# Reading a nanobody interface with a Dialister UPF0102 protein

A tyrosine on a helix of the UPF0102 protein HMPREF9083_0315, from Dialister, is the landmark of this site. The starting nanobody gathers framework and CDR residues around it and reaches out to charged loops nearby. All structures here are computed, and each change in binding reflects how a predictive model rates the interface, not a measurement.

Target sequence: MKKSEFGRYGEELAEKYLEKKGFKLLAKNFRRRHGEIDLIMQDGETWVFVEVKARTNKRFGEPIESVTPYKREHIRYCANMYLYMKQEEDRQVRFDVVEIMIYPGKEPVYRHVVNAF

Starting nanobody: QVQLQESGGGLVQPGGSLRLSCAASGFTFSDYTMYWVRQAPGEGREWVSVIGAGDGETDYADSVKGRFTIARDNVKNTLYLLMDSLKSDDTAVYYCAALHKGVLLRREFLHWGQGTQVTVSS

Predicted complex (target, then binder):
Amino acid sequence: MKKSEFGRYGEELAEKYLEKKGFKLLAKNFRRRHGEIDLIMQDGETWVFVEVKARTNKRFGEPIESVTPYKREHIRYCANMYLYMKQEEDRQVRFDVVEIMIYPGKEPVYRHVVNAF
Amino acid sequence: QVQLQESGGGLVQPGGSLRLSCAASGFTFSDYTMYWVRQAPGEGREWVSVIGAGDGETDYADSVKGRFTIARDNVKNTLYLLMDSLKSDDTAVYYCAALHKGVLLRREFLHWGQGTQVTVSS
């Protein structure tokens, strides 16, 4: 499986997972010159910018990888461009991480970190 | 202290052109995303254009797309708005605003200029 196909598969899983939690999809793969946002979701009045981390070889109990300061800056830049585009500069927003552990022959395991950064 | 000063406003006929400038000091200009925001009489603020930090990705409100051009000069620490094909609806006070590239867009985190009046009238 190509790296890009695996990434898209992880994003589809995260989207469905969040939709089951009552989130609504606003956008996916929102790209700008200096970054991208995997999923943009709505949780009530809050717009949630989601970084998806799909893994195949992580053991139980290993900590979720943090989003680097550099990546956070780029995600915030993209979020600001999205908020600008929608004229929503005062919208409640949040940055979450969804980690998905994908194992052969098993159901995926999800970790959702609310307000990850 | 962050300082922003707009200039270049004035009275112009419909179909005319203006160039606004925003001189910046007191911060590392290239680290900031820059905005033009206008407020017409009796109206709320409209976010006219944005140019990202550094070599800057641009975007525009639909109302000005194809007529206005945002640019920045990181050597002179100056933001520009080139306005062509001006219409009466473009009459407003124009403000430049600055936001550090690592900060989420919020009204309280923006630095604002004093504004410059643009009037489009026959």
């Amino acid at each position: 499986m190509k790296k890009s196909e695996f990434g898209r598969y992880g994003e589809e899983l995260a989207e469905k997972y969040l939709e089951k939690k009552g989130f609504k999809l606003l956008a996916k793969n929102f790209r700008r010159r200096h970054g991208e946002i995997d999923l943009i979701m709505q949780d009530g009045e809050t717009w949630v910018f989601v970084e998806v981390k799909a893994r195949t070889n992580k053991r139980f109990g290993e900590p979720i990888e943090s989003v680097t300061p550099y990546k956070r800056e780029h995600i915030r830049y993209c979020a600001n461009m999205y908020l600008y585009m929608k004229q929503e500069e005062d919208r409640q927003v949040r940055f979450d991480v969804v980690e998905i552990m994908i194992y052969p022959g098993k159901e995926p395991v999800y970790r959702h970190v609310v307000n990850a950064f | 202290q962050v300082q922003l000063q707009e200039s270049g406003g004035g009275l112009v006929q419909p179909g005319g052109s203006l160039r606004l400038s925003c001189a910046a000091s007191g911060f590392t200009f290239s680290d900031y995303t820059m905005y033009w925001v206008r407020q017409a009489p009796g109206e709320g603020r409209e976010w006219v254009s944005v140019i990202g930090a550094g070599d800057g990705e641009t975007d525009y409100a639909d109302s000005v797309k194809g007529r206005f051009t945002i640019a920045r000069d990181n050597v002179k620490n100056t933001l520009y708005l080139l306005m062509d094909s001006l219409k009466s609806d473009d009459t407003a006070v124009y403000y430049c605003a600055a936001l550090h590239k690592g900060v989420l867009l919020r009204r309280e985190f923006l630095h604002w200029g004093q504004g410059t009046q643009v009037t489009v009238s026959s």

Numbering runs sequentially along each chain, not by an antibody scheme. The binder's Tyr35, Trp47, Val50 and Asp59 surround that tyrosine, target Tyr84. Acidic CDR2 residues face target Arg32, Arg33 and His34, while CDR3 runs past Asn80 to the acidic Glu89 and Asp90. Each mutant is compared with the template, the best design so far.

## Glu57→Arg, Leu105→Arg and Arg106→Lys

What happens with arginines at CDR2 position 57 and CDR3 position 105, plus lysine at 106? The mutant scores far below the template. Glu57 had formed a salt bridge with target Arg32, Leu105 had rested against Leu83, and Arg106 had hydrogen-bonded to the Arg91 backbone. No reliable pose emerges. Repulsion between Arg57 and the target's arginines is plausible, but the substitutions cannot be judged separately.

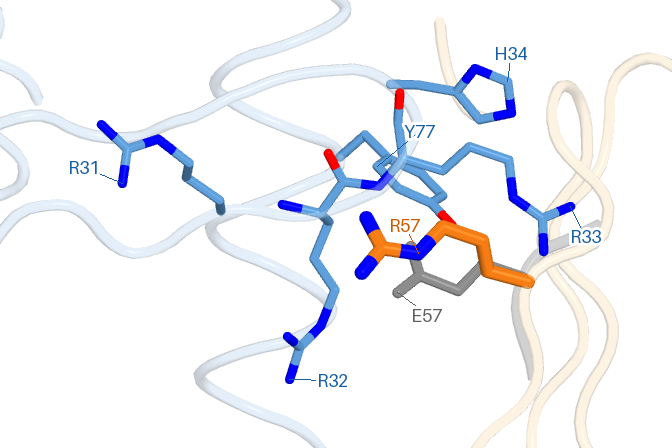
Glu57→Arg overlaid on the template's pose, with the old side chain gray, the new one orange, and target residues including Arg32, Arg33 and Tyr77 blue. The close-ups each come from a single predicted structure, whose polar contacts are dashed; the discussion ignores those that don't recur across predictions.

## Lys101→Tyr

Can tyrosine stand in for this CDR3 lysine? It ranks lower. In the template, Lys101 lies against target Glu73 and pairs with its charge. A neutral ring cannot make that salt bridge, which may contribute, although the mutant's placement is uncertain.

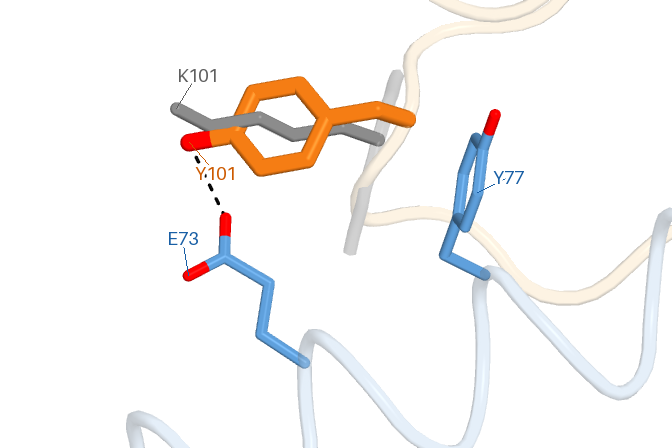
Lys101→Tyr beside target Glu73 and Tyr77.

## Lys101→Pro and Leu105→Ile

How does CDR3 take proline at 101 together with isoleucine at 105? The pair ranks far lower. Proline removes the charge facing target Glu73 and restricts the backbone, while isoleucine branches earlier than the leucine that fitted against Asn80, Leu83 and Glu89. Either could disturb the loop, and there is no dependable structure to consult.

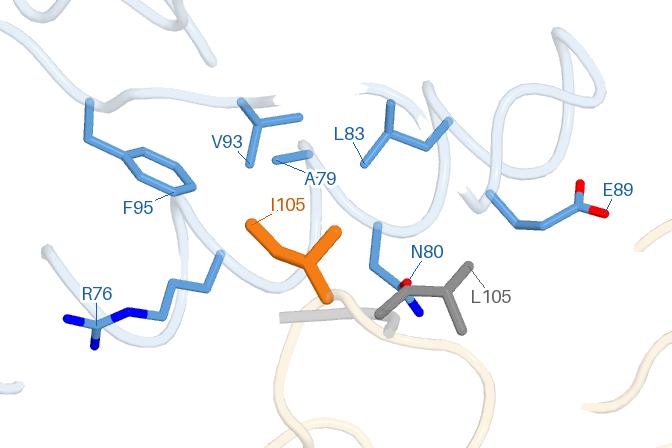
Leu105→Ile among target residues including Asn80, Leu83 and Glu89.

## Leu105→Ser

What if Leu105 alone becomes a small, polar serine? This mutant scores below the template. Its pose is unresolved, but serine offers little to replace leucine's packing against target Asn80, Leu83 and Glu89. The backbone hydrogen bond to Asn80 needs no particular side chain, so lost nonpolar bulk is the likelier cause.

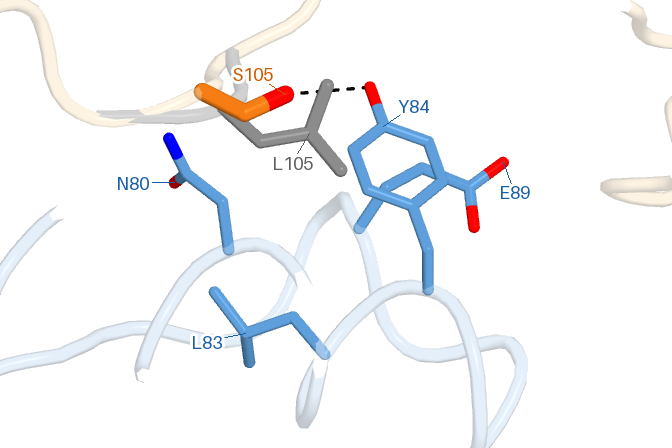
Leu105→Ser with target Asn80, Leu83, Tyr84 and Glu89.

## Leu99→Thr, Gly102→Ser and Val103→Thr

Do three added hydroxyl groups suit CDR3? Together they rank lower. Leu99 had only grazed target Asn80, Gly102 had brushed Glu73 and Arg76, and Val103 had bonded to Asn80 through its backbone. These contacts explain little, and the mutant cannot be placed with confidence.

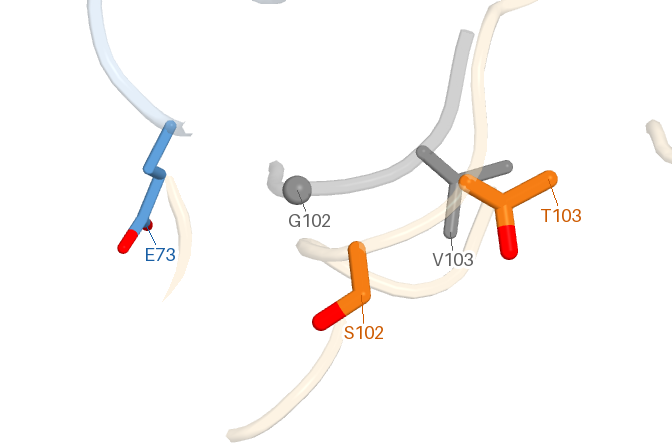
Val103→Thr and Gly102→Ser near target Glu73.

## Asp55→Glu, Glu57→Ser and Arg106→Glu

Suppose one CDR2 acid lengthens, another becomes serine, and CDR3 position 106 reverses charge: what follows? The score falls far below the template's. Asp55 and Glu57 had paired with target Arg33 and Arg32, respectively. Serine gives up a complementary charge, and Glu106 may sit uncomfortably near target Glu89 and Asp90. Both ideas remain inferences without a trustworthy pose.

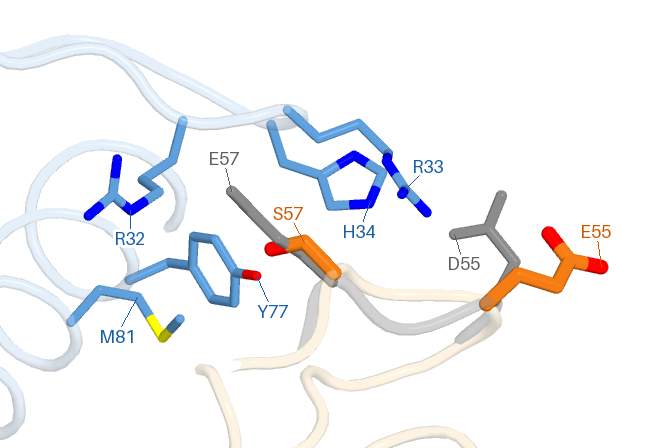
Glu57→Ser and Asp55→Glu overlaid on the template's pose, near target Arg32, Arg33, His34 and Tyr77.

## Arg106→Gln

How does neutral glutamine fare at 106? It scores above the template and is carried forward. Gln106 keeps arginine's hydrogen bond to the target Arg91 backbone, so that bond needs no positive charge.

Elsewhere, binder Arg45 gains a salt bridge with target Glu89, Leu104 reaches target Leu83, and Leu105 trades its contact with Glu89 for Tyr84. The benefit may come from this resettling of the neighbors.

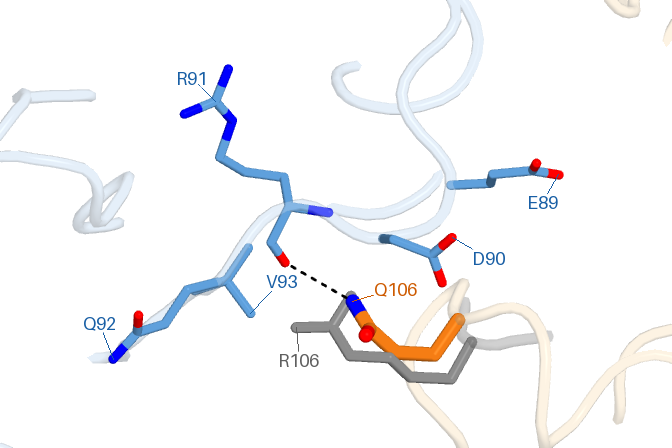
Arg106→Gln alongside the target stretch from Glu89 to Val93.

## Asp59→Ala, Lys101→Ser and Arg107→Lys

What comes of alanine at CDR2 position 59, with serine at 101 and lysine at 107 in CDR3? The mutant ranks far below the new template. Ala59 loses aspartate's salt bridge with target Arg32 and its hold on Tyr84. Lys107 keeps arginine's bridge to target Asp90 but not to Glu89, and Ser101 makes no lasting contact. Weaker charge pairing is a reasonable explanation, though no single substitution is isolated.

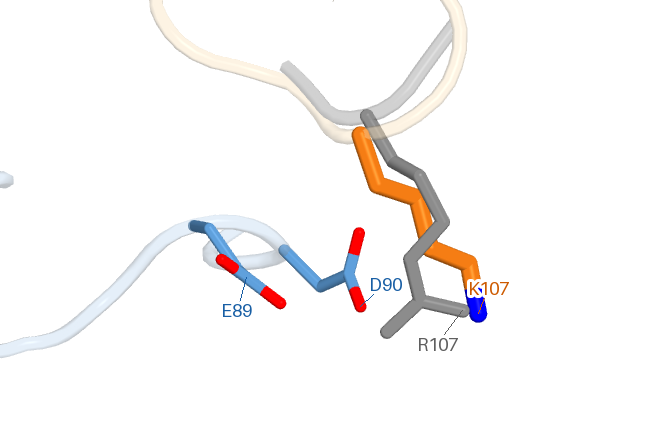
Arg107→Lys facing target Glu89 and Asp90.

## Lys101→Ile

Would hydrophobic isoleucine suit position 101? It scores far lower, with no settled pose. Lys101 only skims target Glu73 in this template, so direct contacts do not explain the size of the drop. Every mutant replacing this lysine has ranked lower, perhaps because it supports the loop's shape or charge balance.

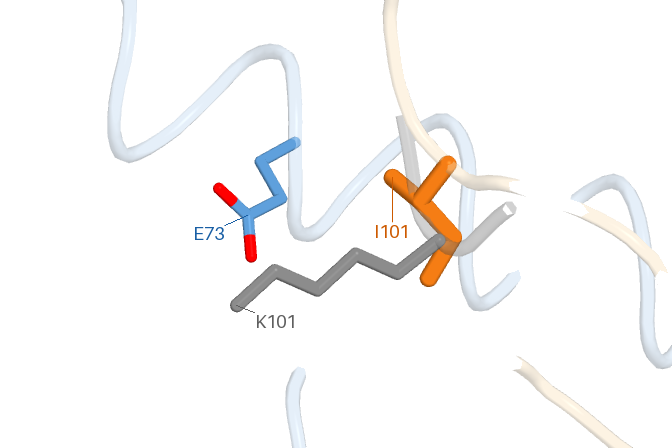
Lys101→Ile overlaid on the template's pose beside target Glu73.

## Leu99→Ser

And if Leu99, near the start of CDR3, shrinks to serine? The design ranks far lower and cannot be positioned reliably. Leucine's faint contact with target Asn80 hardly accounts for that. Its side chain may instead help support CDR3 from within the nanobody.

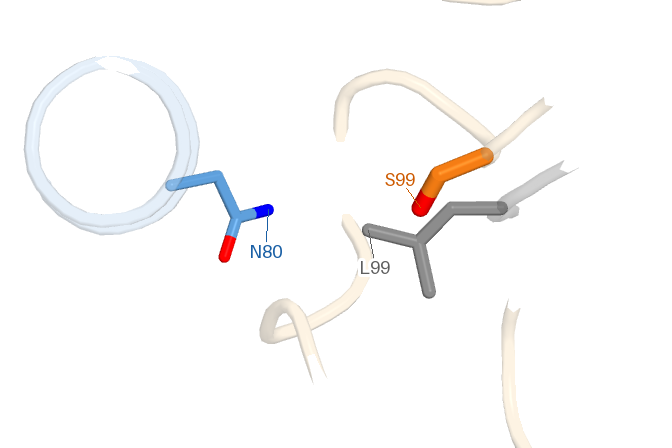
Leu99→Ser near target Asn80.

## Asp55→Tyr

What does exchanging a CDR2 aspartate for tyrosine do? The mutant scores about level with the template, which stays unchanged. Asp55's hydrogen bond to target His34 disappears, and Tyr55 merely brushes Arg33. That bond appears to contribute little to predicted binding.

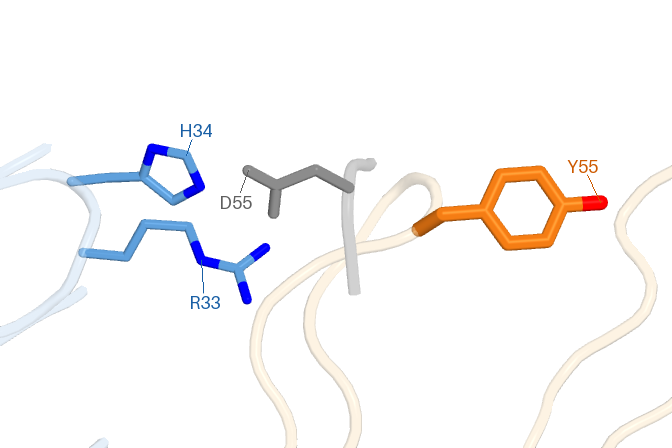
Asp55→Tyr beside target Arg33 and His34.

## Gly102→Ser and Leu104→Ile

Where does CDR3 stand with serine at 102 and isoleucine at 104? It lifts the design above the template, and both substitutions are kept. Ile104 retains leucine's contacts with target Leu83, Val93 and Phe95 and adds Ala79, while Ser102, like glycine, scarcely meets Arg76.

Binder Glu57 also settles against target Tyr77, and Leu105 stops packing against Asn80. A better fit of isoleucine to the hydrophobic patch is plausible, but serine could contribute through loop shape.

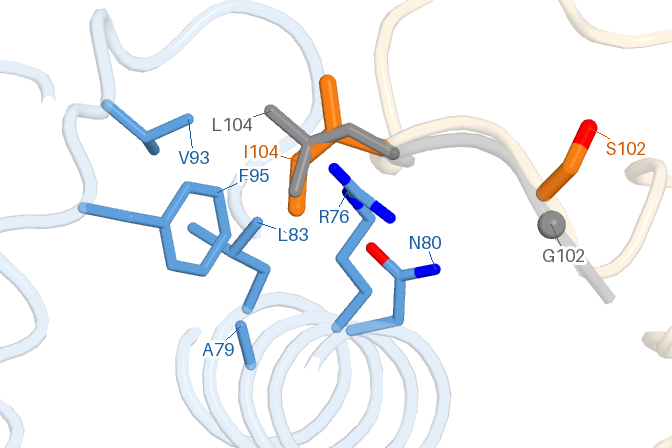
Leu104→Ile and Gly102→Ser with target residues including Arg76, Ala79, Leu83, Val93 and Phe95.

## Tyr35→Arg and Leu105→Ser

How does arginine at CDR1 position 35 combine with serine at 105? The result scores far below the template. Arg35 still lies against target Tyr84 and adds a salt bridge with Glu89, but binder Arg45 and Trp47 lose their contacts with that glutamate. Ser105 keeps the backbone bond to target Asn80 while losing Leu83. The new salt bridge may simply displace an existing one, leaving the lost packing uncompensated.

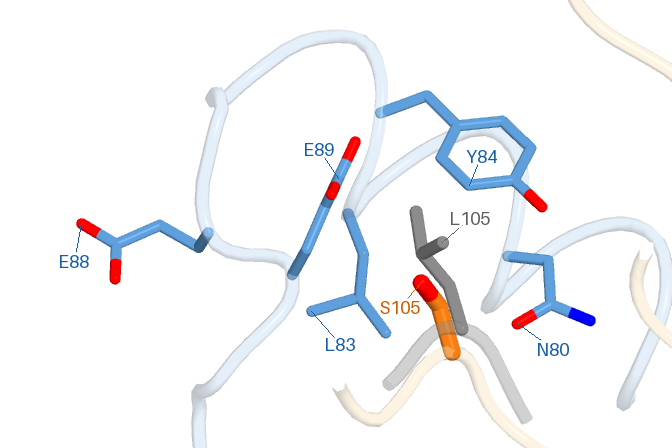
Leu105→Ser amid target Asn80, Leu83, Tyr84, Glu88 and Glu89.

## Gly52→Phe, Asp59→Trp and Leu105→Asn

What about phenylalanine at 52 and tryptophan at 59 in CDR2, with asparagine at 105? This combination ranks far lower, and its pose is uncertain. Gly52 had only approached target Tyr77 and Met81. Trp59 cannot reproduce aspartate's salt bridge with Arg32, and polar Asn105 seems a poor match for Leu83 and Tyr84, but the blame cannot be apportioned.

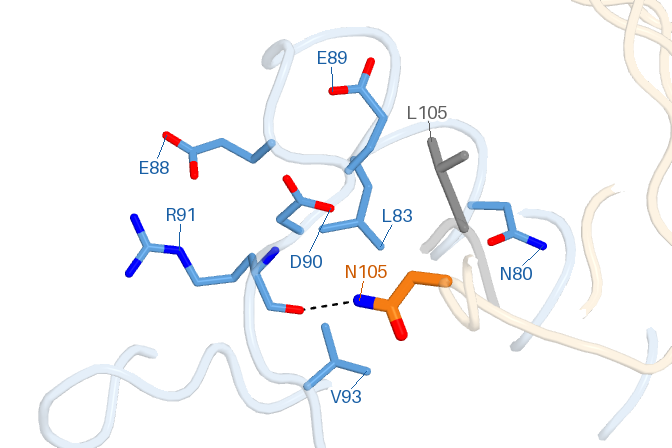
Leu105→Asn with target residues including Asn80, Leu83 and Glu89.

## Leu99→Tyr

Does position 99 accept a larger, aromatic side chain? Tyrosine scores far below leucine and yields no convincing pose. Again, the marginal contact with target Asn80 offers no explanation. With both serine and tyrosine ranking much lower, the position seems to need leucine's size and nonpolar character.

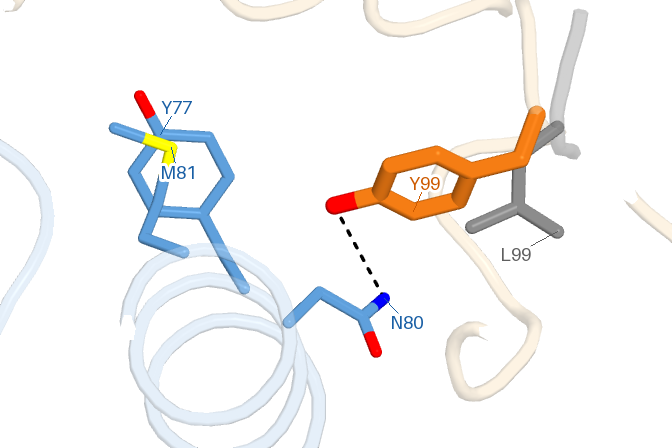
Leu99→Tyr near target Tyr77, Asn80 and Met81.

## Gly52→Tyr, Asp55→Ile and Leu105→Trp

What about tyrosine at 52 and isoleucine at 55 in CDR2, with tryptophan at 105? The mutant ranks higher and becomes the template. Tyr52 rests against target Tyr77, which glycine hardly reached. Trp105 keeps the backbone bond to Asn80 and the contacts with Leu83 and Tyr84, and extends its packing to Asn80 and Glu89. Ile55 gives up aspartate's links to Arg33 and His34 without finding a steady partner.

In the framework, Trp36 gains a backbone hydrogen bond to target Tyr84 and Val37 meets Tyr84 and Gln87, while Trp47 leaves Gln87 and Glu89. Added aromatic packing may outweigh the losses, though the three substitutions share the credit.

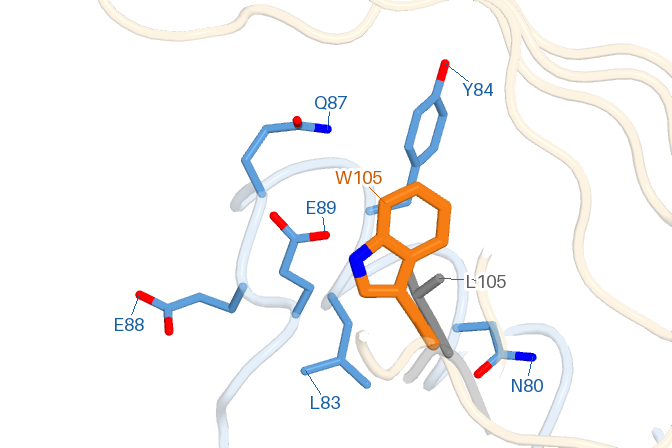
Leu105→Trp among target residues including Asn80, Leu83, Tyr84 and Glu89.

## What the predictions favor

The best design carries Gly52→Tyr, Asp55→Ile, Gly102→Ser, Leu104→Ile, Leu105→Trp and Arg106→Gln. It ranks far above the starting nanobody, with a confidently predicted interface.

Final sequence: QVQLQESGGGLVQPGGSLRLSCAASGFTFSDYTMYWVRQAPGEGREWVSVIYAGIGETDYADSVKGRFTIARDNVKNTLYLLMDSLKSDDTAVYYCAALHKSVIWQREFLHWGQGTQVTVSS

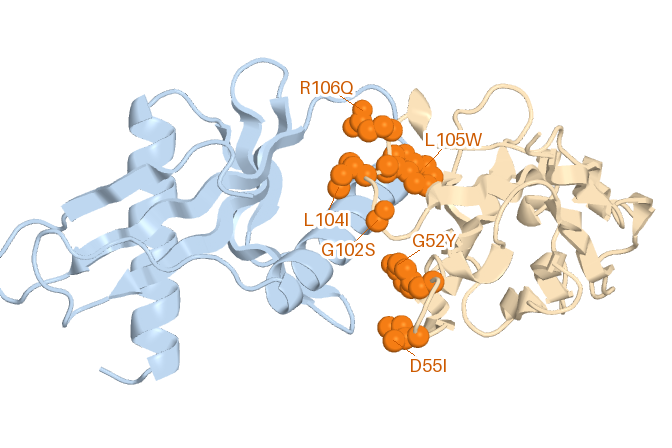
The whole final complex, with the target pale blue, the binder pale orange, and side chains that differ from the start as orange spheres.

The predictions favor aromatic and nonpolar cover along the target's helix. Binder Tyr35, Val37, Trp47, Val50 and Trp105 enclose target Tyr84, and Tyr52 meets Tyr77. Ile104 ends up against target Arg76 and Phe95, while the backbone at binder positions 103 and 105 hydrogen-bonds to Asn80.

Around this core, they favor complementary polar groups. Acidic Glu57 and Asp59 face the target's Arg32 to His34 stretch, and basic Arg45 and Arg107 pair with Glu89, the latter also with Asp90. Neutral glutamine at 106 serves the target Arg91 backbone, and position 55 can do without its acid.

They disfavor replacing Leu99 or Lys101, despite how little either touches the target, and putting a small polar residue at 105. Removing the acids at 57 and 59, or changing Tyr35 or Arg107, also looks risky, although that evidence comes only from combined substitutions.